# A greasy patch ringed by charge: a nanobody against a phage tail fiber

How does a binder hold a site that is oily in the middle and charged around the rim? On this phage tail fiber from Enterobacteriaceae, target residues Leu20, Phe24, Val26, Trp28 and Tyr38 offer nonpolar and aromatic surface. Around them stand the target's Lys23, Lys42 and Lys68, which are positive, and Asp16, Glu39 and Asp65, which are negative. A binder has to cover the first group without burying charge badly against the second.

The binder is a nanobody, which reaches its target mainly through three loops, CDR1, CDR2 and CDR3. Residues are numbered straight along each chain, not by an antibody scheme. Each mutant is built from the best design so far and replaces it only if it scores higher. All structures here are modelled, and each change in binding is a structure predictor's judgment of the interface, not a measurement.

Target sequence: MMHLKNIVAGNPKTPDQYQLTKKFGVVWLYDEDGKNWYEEQKNFAADTLKVAYDKSNIIVAINKDASKINPEGRSVVELPDITANRRADVSGRWMYYGEREQIIRRFIHRKNCASK

Starting nanobody: DVQLVESGGGSVQAGGSLRLSCAASGKTFSNYIMGWFRQAPGKEREGVAAGYSKRDKTYYADSVKGRFTVSLDNAENTVYLQMNSLKPEDTALYYCAAMPLSGGSVFGPSNFEYWGQGTQVTVSS

Computed backbone of the complex, before any changes:
Amino acid sequence: MMHLKNIVAGNPKTPDQYQLTKKFGVVWLYDEDGKNWYEEQKNFAADTLKVAYDKSNIIVAINKDASKINPEGRSVVELPDITANRRADVSGRWMYYGEREQIIRRFIHRKNCASK
Amino acid sequence: DVQLVESGGGSVQAGGSLRLSCAASGKTFSNYIMGWFRQAPGKEREGVAAGYSKRDKTYYADSVKGRFTVSLDNAENTVYLQMNSLKPEDTALYYCAAMPLSGGSVFGPSNFEYWGQGTQVTVSS
């Protein structure tokens, strides 16, 4: 499964990329290992979920079509399209837990005091 | 189902104008270079014009620069080619196509992943 961490804008690295920037203003996006977001999209499986999460590990985008995800300033992980992963949404209540490679629901603290 | 469907072709006298449309469906092309190609009988398919909607940037083959204008309408998911001052040499089957940003040359047909069926433009002298 694909995982592109900490994607940021960077300079074109090839003559073709330079020409696309020059002619069309393309903004090149790279993960922390220097992998090109646009090139790596070909390596996503069609039937998986592509999940973007921010620096606080909060899920901010979920789509089977990676081209609909804005990856800048985020990480994108490919997860199986199963019930456990489909239950997540972009409400801010769901996180990516990297130690287990899992989507988890955020802990919600109840304000009601146990008095009594 | 992904489709690119061209329309607006036809016959016109030299000096006339035509406007081609390319309606896209089944996929978002915001991360694609949208291109127009043409192929005359017995010739190789050649790039005519291209655009990138996220930056409102366009690029033209020298043979059509100043006569043809590409425009992109993201709300309608449609690409247009306005063709003015048409010449008999512009007679060809015109194709709409989409290239991912992982592609190479903007006028290299092998770099384009999706293609329409084409619309005929015939310019009589």
């Amino acid at each position: 499964m694909m995982h592109l961490k900490n994607i940021v804008a960077g300079n074109p690295k090839t003559p073709d990329q330079y020409q696309l920037t020059k002619k069309f203003g393309v903004v090149w996006l790279y993960d922390e290992d220097g992998k090109n977001w646009y090139e790596e999209q070909k390596n996503f499986a069609a039937d998986t979920l592509k999940v973007a999460y921010d620096k606080s590990n909060i899920i901010v985008a979920i789509n089977k079509d990676a081209s609909k995800i804005n990856p800048e300033g985020r990480s994108v992980v490919e997860l199986p399209d199963i019930t456990a992963n489909r239950r997540a949404d972009v409400s801010g209540r769901w996180m990516y837990y990297g130690e287990r490679e899992q989507i988890i629901r955020r802990f919600i603290h109840r304000k009601n005091c146990a008095s009594k | 189902d992904v489709q690119l469907v061209e329309s607006g072709g036809g016959s016109v006298q030299a000096g006339g104008s035509l406007r081609l449309s390319c309606a896209a469906s089944g996929k978002t092309f915001s991360n694609y270079i949208m291109g127009w190609f043409r192929q005359a009988p017995g010739k190789e398919r050649e790039g005519v014009a291209a655009g990138y909607s996220k930056r409102d940037k366009t690029y033209y083959a020298d043979s059509v620069k100043g006569r043809f204008t590409v425009s992109l309408d993201n709300a309608e998911n449609t690409v247009y080619l306005q063709m003015n001052s048409l010449k008999p040499e512009d007679t060809a089957l015109y194709y709409c196509a989409a290239m991912p940003l992982s592609g190479g040359s903007v006028f290299g047909p092998s770099n384009f992943e999706y293609w329409g069926q084409g619309t005929q433009v015939t310019v009589s002298s």

## 1. Gly51, Thr58 and Tyr59 in CDR2

What happens when CDR2 takes three edits, Gly51 to Ala, Thr58 to Val and Tyr59 to Lys?

The mutant scores below the starting design, which stays the best design so far. In that design, Tyr59 lies against the target's Lys23 and Phe24, while Gly51 and Thr58 only graze the same area. With the edits, the model finds no placement it trusts, so there are no new contacts to read. One likely factor is charge: Lys59 would put a positive group where the target already has Lys23.

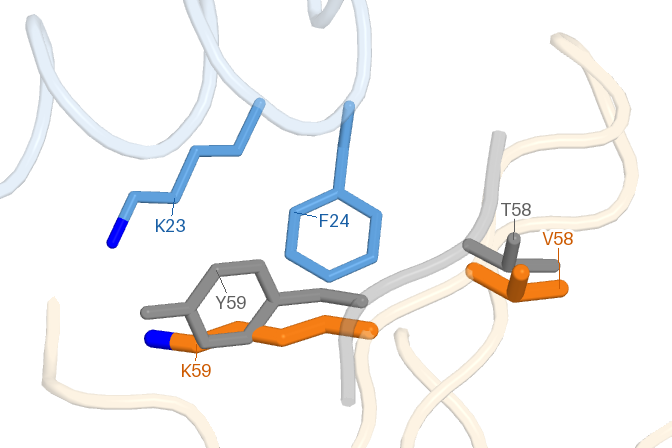
Tyr59 to Lys and Thr58 to Val, with the old side chains in gray, the new ones in orange and the target's Lys23 and Phe24 in blue. Only one of the repeated predictions is pictured each time, with dashes for its possible hydrogen bonds; the text counts only contacts that most of the models share.

## 2. Thr28 in CDR1, Thr58 in CDR2, Phe112 in CDR3

How does the nanobody respond to Thr28 to Asn, Thr58 to Phe and Phe112 to Tyr?

This mutant is favored by the calculation and becomes the best design so far, carrying all three edits forward. The contacts hardly explain why. Residue 28 rests on the target's Lys68 before and after, residue 58 still touches Lys23 and Phe24 only lightly, and residue 112 has no lasting contact with the target in either form. The gain belongs to the trio, and its source stays open.

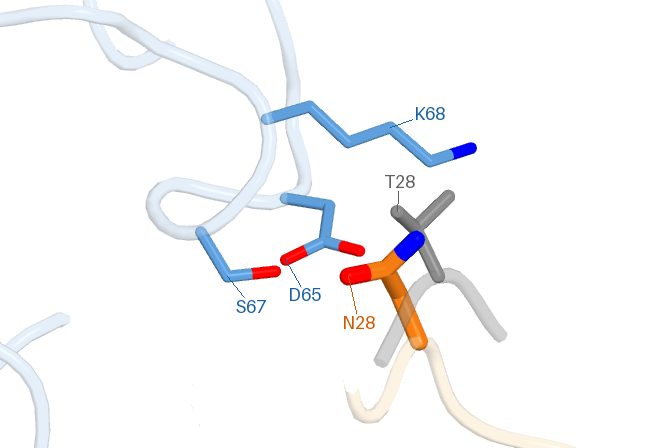
Thr28 to Asn, shown with the target's Asp65, Ser67 and Lys68.

## 3. Ala50 in CDR2, Met99 and Leu101 in CDR3

What do Ala50 to Trp, Met99 to Trp and Leu101 to Val do together?

They are expected to hurt badly, and the mutant is dropped. Both tryptophans keep the old contacts, Trp50 with the target's Phe24 and Trp99 with its Leu20. Val101 still meets Val26 and Tyr38 but loses Trp28, perhaps because valine is smaller than leucine. New contacts appear elsewhere, including a salt bridge from the binder's Lys27 to the target's Asp65, yet they don't rescue the score.

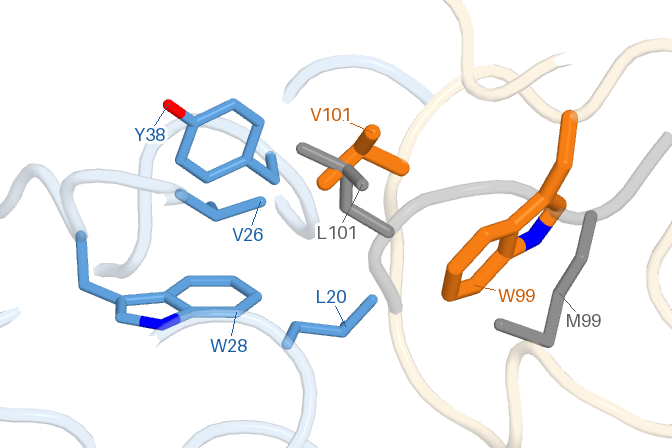
Leu101 to Val and Met99 to Trp, shown with the target's Leu20, Val26, Trp28 and Tyr38.

## 4. Asn31 in CDR1, Tyr52 in CDR2, Ser105 in CDR3

Can the three loops absorb Asn31 to Tyr, Tyr52 to His and Ser105 to Ala?

The mutant scores far below the best design so far, which is kept. There, the side chain of Asn31 hydrogen-bonds to the backbone of the target's Ser67, Tyr52 covers Phe24 and Val26, and Ser105 brushes Asp16. The mutant has no reliably predicted pose. Histidine is smaller and more polar than tyrosine, so it probably covers the oily pair less well, though the three effects can't be separated.

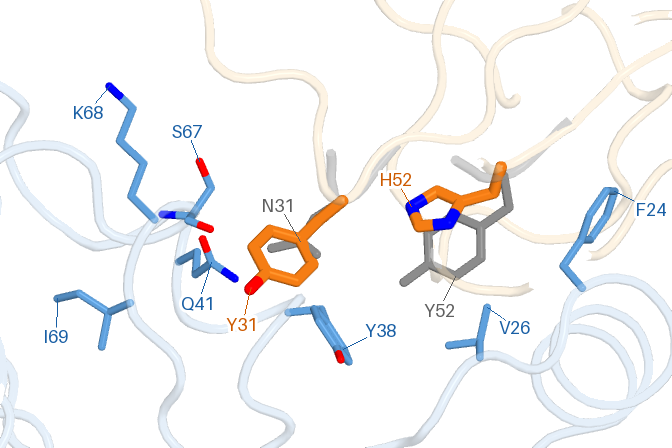
Asn31 to Tyr and Tyr52 to His, laid onto the earlier design's pose, with target residues including Phe24, Val26, Tyr38 and Ser67.

## 5. Lys57 and Tyr59 in CDR2, Ser105 in CDR3

What follows from Lys57 to Asp, Tyr59 to Phe and Ser105 to His?

The calculation disfavors this mutant, and the best design so far stands. Some contacts look attractive: Asp57 forms a salt bridge with the target's Lys23, and the backbone of His105 hydrogen-bonds to Asp16. Phe59 keeps both of tyrosine's neighbors, Lys23 and Phe24. But residue 57 leaves Phe24, as do the binder's Ala50 and Val106. The loss of nonpolar cover there may outweigh the new polar bonds.

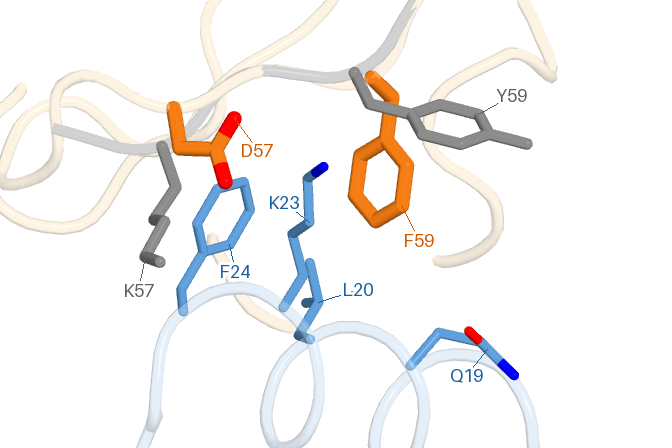
Tyr59 to Phe and Lys57 to Asp, with the old binder laid onto the new pose, near the target's Gln19, Leu20, Lys23 and Phe24.

## 6. Arg55 in CDR2, Ser105 in CDR3

How much changes with Arg55 to Asn and, once more, Ser105 to His?

A great deal: the mutant scores far below the best design so far and is set aside. Arg55 normally lies along the target's Phe24 and Gly25, and its side chain hydrogen-bonds to the backbone of Gly25. Now no pose is predicted with confidence. Asparagine is shorter and uncharged, so it may not reach as arginine does. His105 had a readable pose in the previous mutant, which hints at residue 55 without proving it.

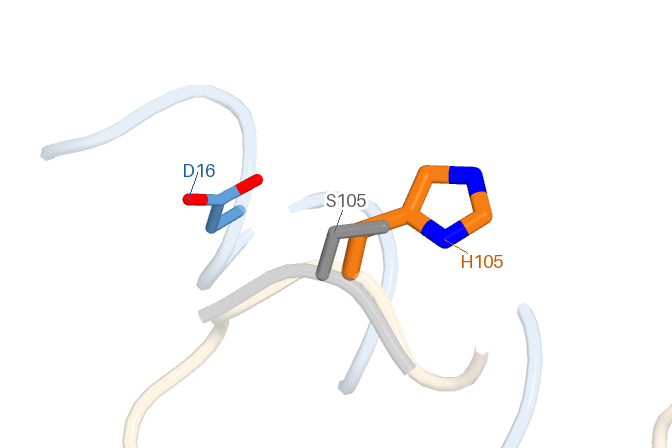
Ser105 to His, laid onto the earlier design's pose, with the target's Asp16.

## 7. Phe58 in CDR2, Ser102 and Ser105 in CDR3

What is the effect of Phe58 to Leu, Ser102 to Asn and Ser105 to Thr?

The three are expected to hurt severely, and none is kept. Leu58 and Thr105 make the same light contacts as their predecessors. Ser102 is different: it sits against the target's Glu39 and hydrogen-bonds to Lys42, and Asn102 keeps only the first contact. Asparagine is also polar, so its larger size may be what disturbs the fit. The whole binder shifts as well, which blurs the cause.

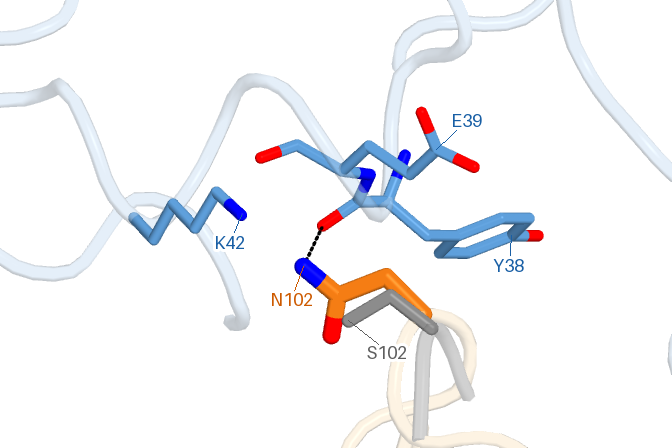
Ser102 to Asn, shown with the target's Tyr38, Glu39 and Lys42.

## 8. Tyr52 and Lys57 in CDR2, Ser105 in CDR3

Does the site accept Tyr52 to Val, Lys57 to Ile and Ser105 to Tyr?

By the model's reckoning it does not; the score falls far below the best design so far, which remains in place. Tyr52 and Lys57 both cover the target's Phe24, and Tyr52 reaches Val26 too. The mutant yields no dependable pose. Valine is nonpolar but much smaller than tyrosine, so lost coverage is a plausible part of the problem.

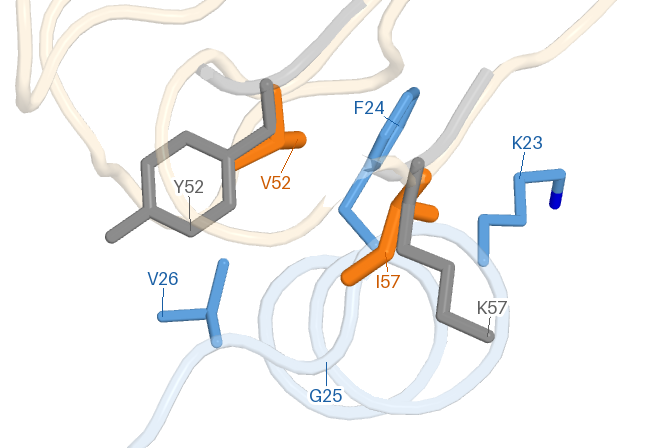
Lys57 to Ile and Tyr52 to Val, laid onto the earlier design's pose, with the target's Lys23, Phe24, Gly25 and Val26.

## 9. Tyr59 in CDR2, Leu101 and Gly104 in CDR3

What becomes of the interface with Tyr59 to Met, Leu101 to Lys and Gly104 to Ser?

The mutant is strongly disfavored by the calculation, and the best design so far is unchanged. Leu101 sits among the target's Val26, Trp28 and Tyr38, Tyr59 covers Lys23 and Phe24, and Gly104 skims Asp16 and Leu20. None of this survives in a trustworthy pose. A charged lysine is probably a poor substitute for leucine in such nonpolar surroundings.

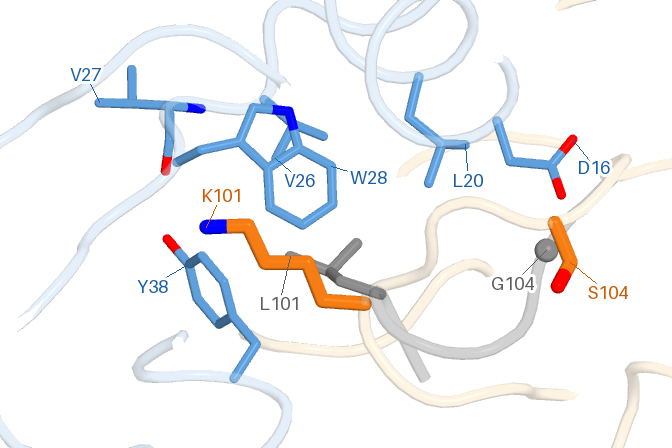
Leu101 to Lys and Gly104 to Ser, laid onto the earlier design's pose, with target residues including Asp16, Leu20, Val26, Trp28 and Tyr38.

## 10. Ala50 in CDR2, Val106 in CDR3

What do the larger side chains of Ala50 to Leu and Val106 to Phe bring?

The pair is expected to help, and this mutant becomes the best design so far. Leu50 stays on the target's Phe24, as Ala50 did. Val106 touched only Phe24, whereas Phe106 spreads over Gln19, Leu20, Lys23 and Phe24. The backbone of Ser105 also gains a hydrogen bond to Asp16, while Tyr59 gives up Lys23. The broad aromatic ring at 106 likely contributes, but the two edits are never tested apart.

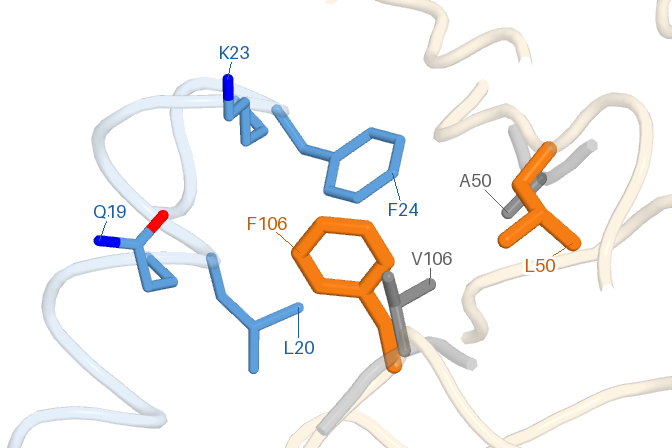
Val106 to Phe and Ala50 to Leu, shown with the target's Gln19, Leu20, Lys23 and Phe24.

## 11. Arg55 in CDR2, Leu101 in CDR3

How does the new background take Arg55 to His and Leu101 to Thr?

It scores far lower with them, so both are discarded. Arg55 lies on the target's Phe24 and Gly25, and Leu101 on Val26, Trp28 and Tyr38; the mutant has no pose firm enough to show what replaces them. Threonine is smaller and more polar than leucine, which may weaken the nonpolar contact, but histidine changes at the same time.

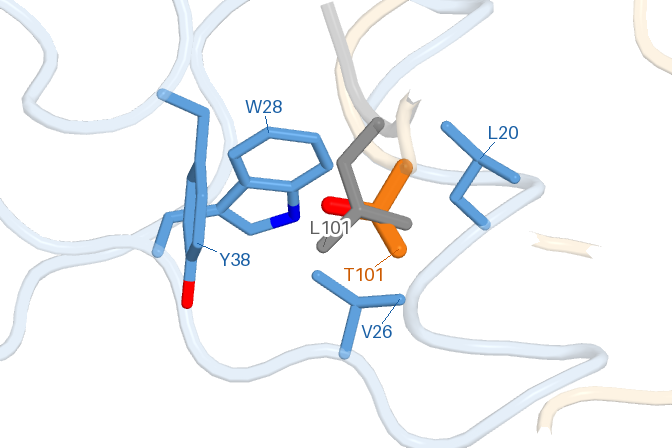
Leu101 to Thr, laid onto the earlier design's pose, with the target's Leu20, Val26, Trp28 and Tyr38.

## 12. Gly51, Phe58 and Tyr59 in CDR2

What comes of Gly51 to Thr, Phe58 to Asp and Tyr59 to Met?

The mutant scores below the best design so far, which is retained. Thr51 still grazes the target's Phe24, and Met59 touches both Phe24 and Lys23, one more than Tyr59 did. Asp58 loses its light contact with Lys23, even though their charges are opposite. Putting a charged group in place of Phe58 beside Phe24 may cost something, but the contacts alone don't settle it.

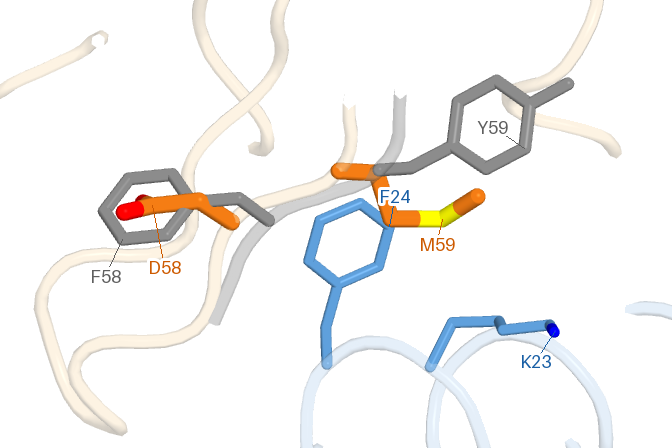
Tyr59 to Met and Phe58 to Asp, shown with the target's Lys23 and Phe24.

## 13. Leu101, Gly104 and Phe106 in CDR3

What if CDR3 takes Leu101 to Ser, Gly104 to Tyr and Phe106 to Gly?

The predicted damage is large, and the best design so far carries on. Leu101 and Phe106 together cover much of the oily surface, from the target's Leu20 and Phe24 to Trp28 and Tyr38. Serine is small and polar, and glycine has no side chain to offer. Losing that cover would fit the absence of a confident pose, though Tyr104 could matter too.

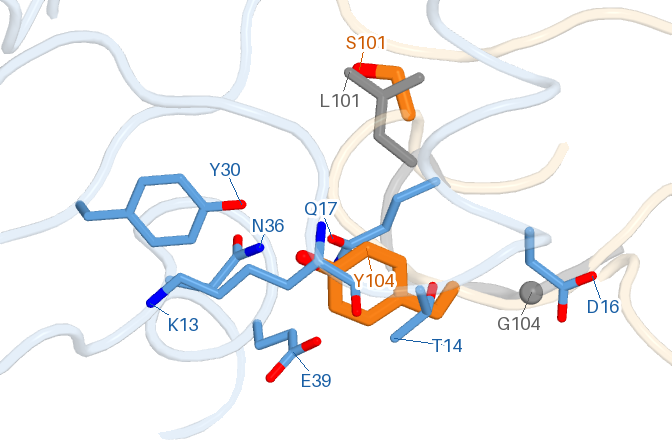
Gly104 to Tyr and Leu101 to Ser, laid onto the earlier design's pose, with target residues including Asp16, Gln17, Tyr30 and Glu39.

## 14. Asn31 in CDR1, Ser102 and Gly104 in CDR3

Where do Asn31 to Ser, Ser102 to Leu and Gly104 to Arg lead?

They lead to a score far below the best design so far, and they go no further. Ser102 touches the target's Glu39 and hydrogen-bonds to Lys42; Asn31 and Gly104 make only slight contacts. The mutant's pose is too uncertain to interpret. Leucine's side chain can't form a hydrogen bond, so the link to Lys42 is a probable casualty. Arg104 brings a charge opposite to nearby Asp16, with no visible benefit.

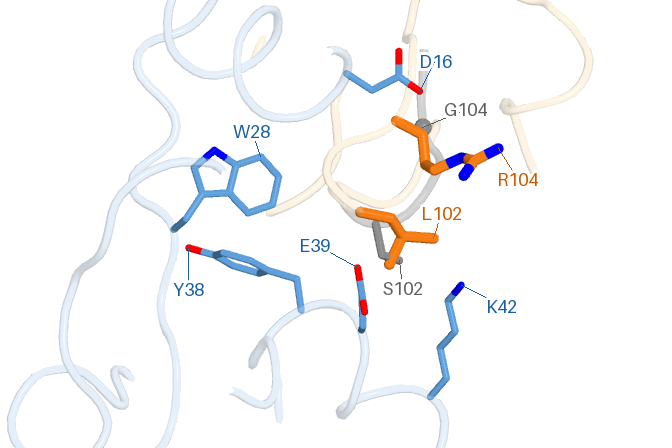
Gly104 to Arg and Ser102 to Leu, laid onto the earlier design's pose, with the target's Asp16, Trp28, Tyr38, Glu39 and Lys42.

## 15. Ser30 in CDR1, Arg55 in CDR2

Can Ser30 to Ala and Arg55 to Ile be tolerated?

The calculation says no, by a wide margin, and the best design so far holds. Here the pose is readable. Ala30 brushes the target's Ser67 just as Ser30 did. Ile55 keeps Gly25 but loses Phe24, perhaps because it is shorter than arginine. Asn31 gains contact with Tyr38, which doesn't make up the difference.

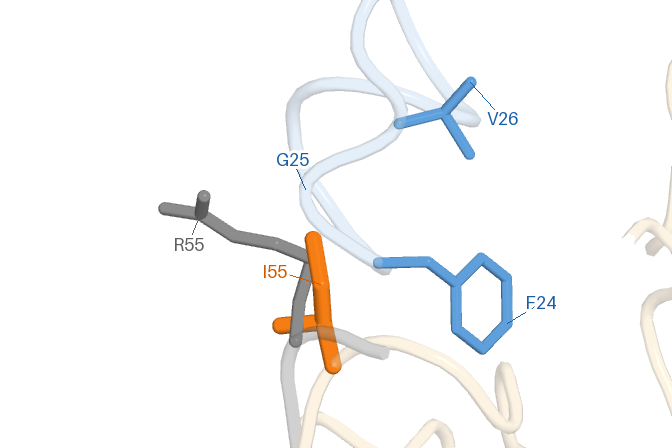
Arg55 to Ile, shown with the target's Phe24, Gly25 and Val26.

## 16. Ser30 and Ile33 in CDR1, Ser102 in CDR3

What is the result of Ser30 to Tyr, Ile33 to Leu and Ser102 to Arg?

The mutant is expected to hurt greatly and is not adopted. Tyr30 still only grazes the target's Ser67. Leu33 holds Phe24 but lets go of Leu20, and the binder's Leu101 loses Trp28. Arg102 stays near Glu39 without the hydrogen bond to Lys42; two positive side chains so close together may repel each other.

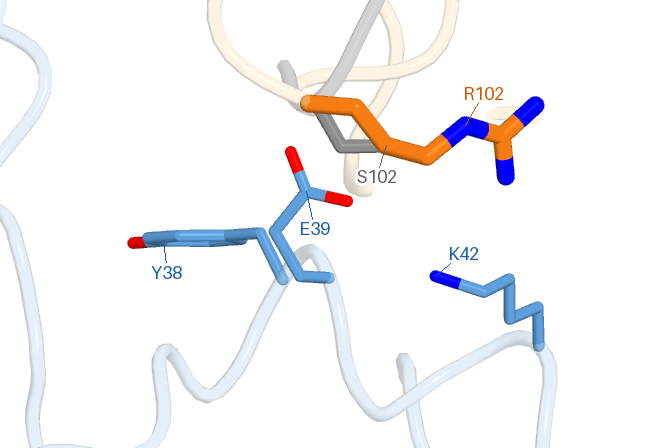
Ser102 to Arg, shown with the target's Tyr38, Glu39 and Lys42.

## The design that emerges

The overall best is the mutant with Leu50 and Phe106, which also carries Asn28, Phe58 and Tyr112. It scores far above the starting design, with moderate confidence in its predicted interface.

Final nanobody: DVQLVESGGGSVQAGGSLRLSCAASGKNFSNYIMGWFRQAPGKEREGVALGYSKRDKFYYADSVKGRFTVSLDNAENTVYLQMNSLKPEDTALYYCAAMPLSGGSFFGPSNYEYWGQGTQVTVSS

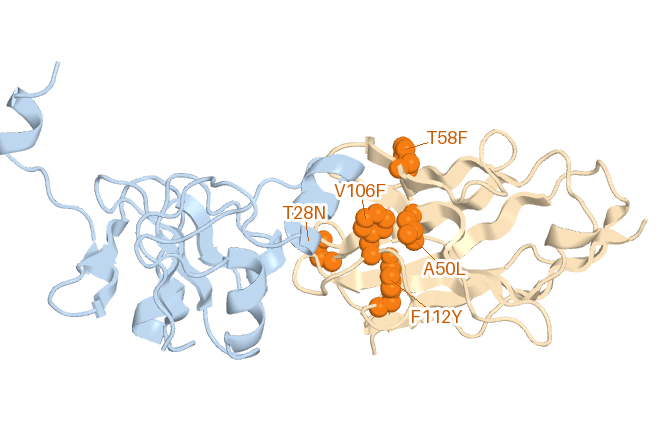
The whole final complex, with the target in pale blue, the binder in pale orange and the side chains that differ from the start as orange spheres.

## What this target wants from a binder

The predictions favor broad nonpolar cover over the target's Leu20, Phe24, Val26, Trp28 and Tyr38. In the binder, Leu101 is central: valine, lysine, threonine and serine there all appear in mutants that score far lower. Position 106 seems to suit a large aromatic, and position 50 accepts leucine, though those two gains came together. Size alone is no guide, since Trp50 appears in a mutant that scores poorly. Tyr52 is best left as a large aromatic; histidine and valine both coincide with steep losses.

Around the rim, the predictions favor keeping Arg55, whose long side chain reaches Phe24 and Gly25, and Ser102, whose hydrogen bond to Lys42 is missing wherever a replacement's pose can be read. Tyr59 and Gly104 are also safer unchanged. New charge deserves caution: even a salt bridge to Lys23 arrives in a mutant that scores lower.

Every mutant here combines edits, so these are patterns rather than proofs, and only experiment can show whether the design binds.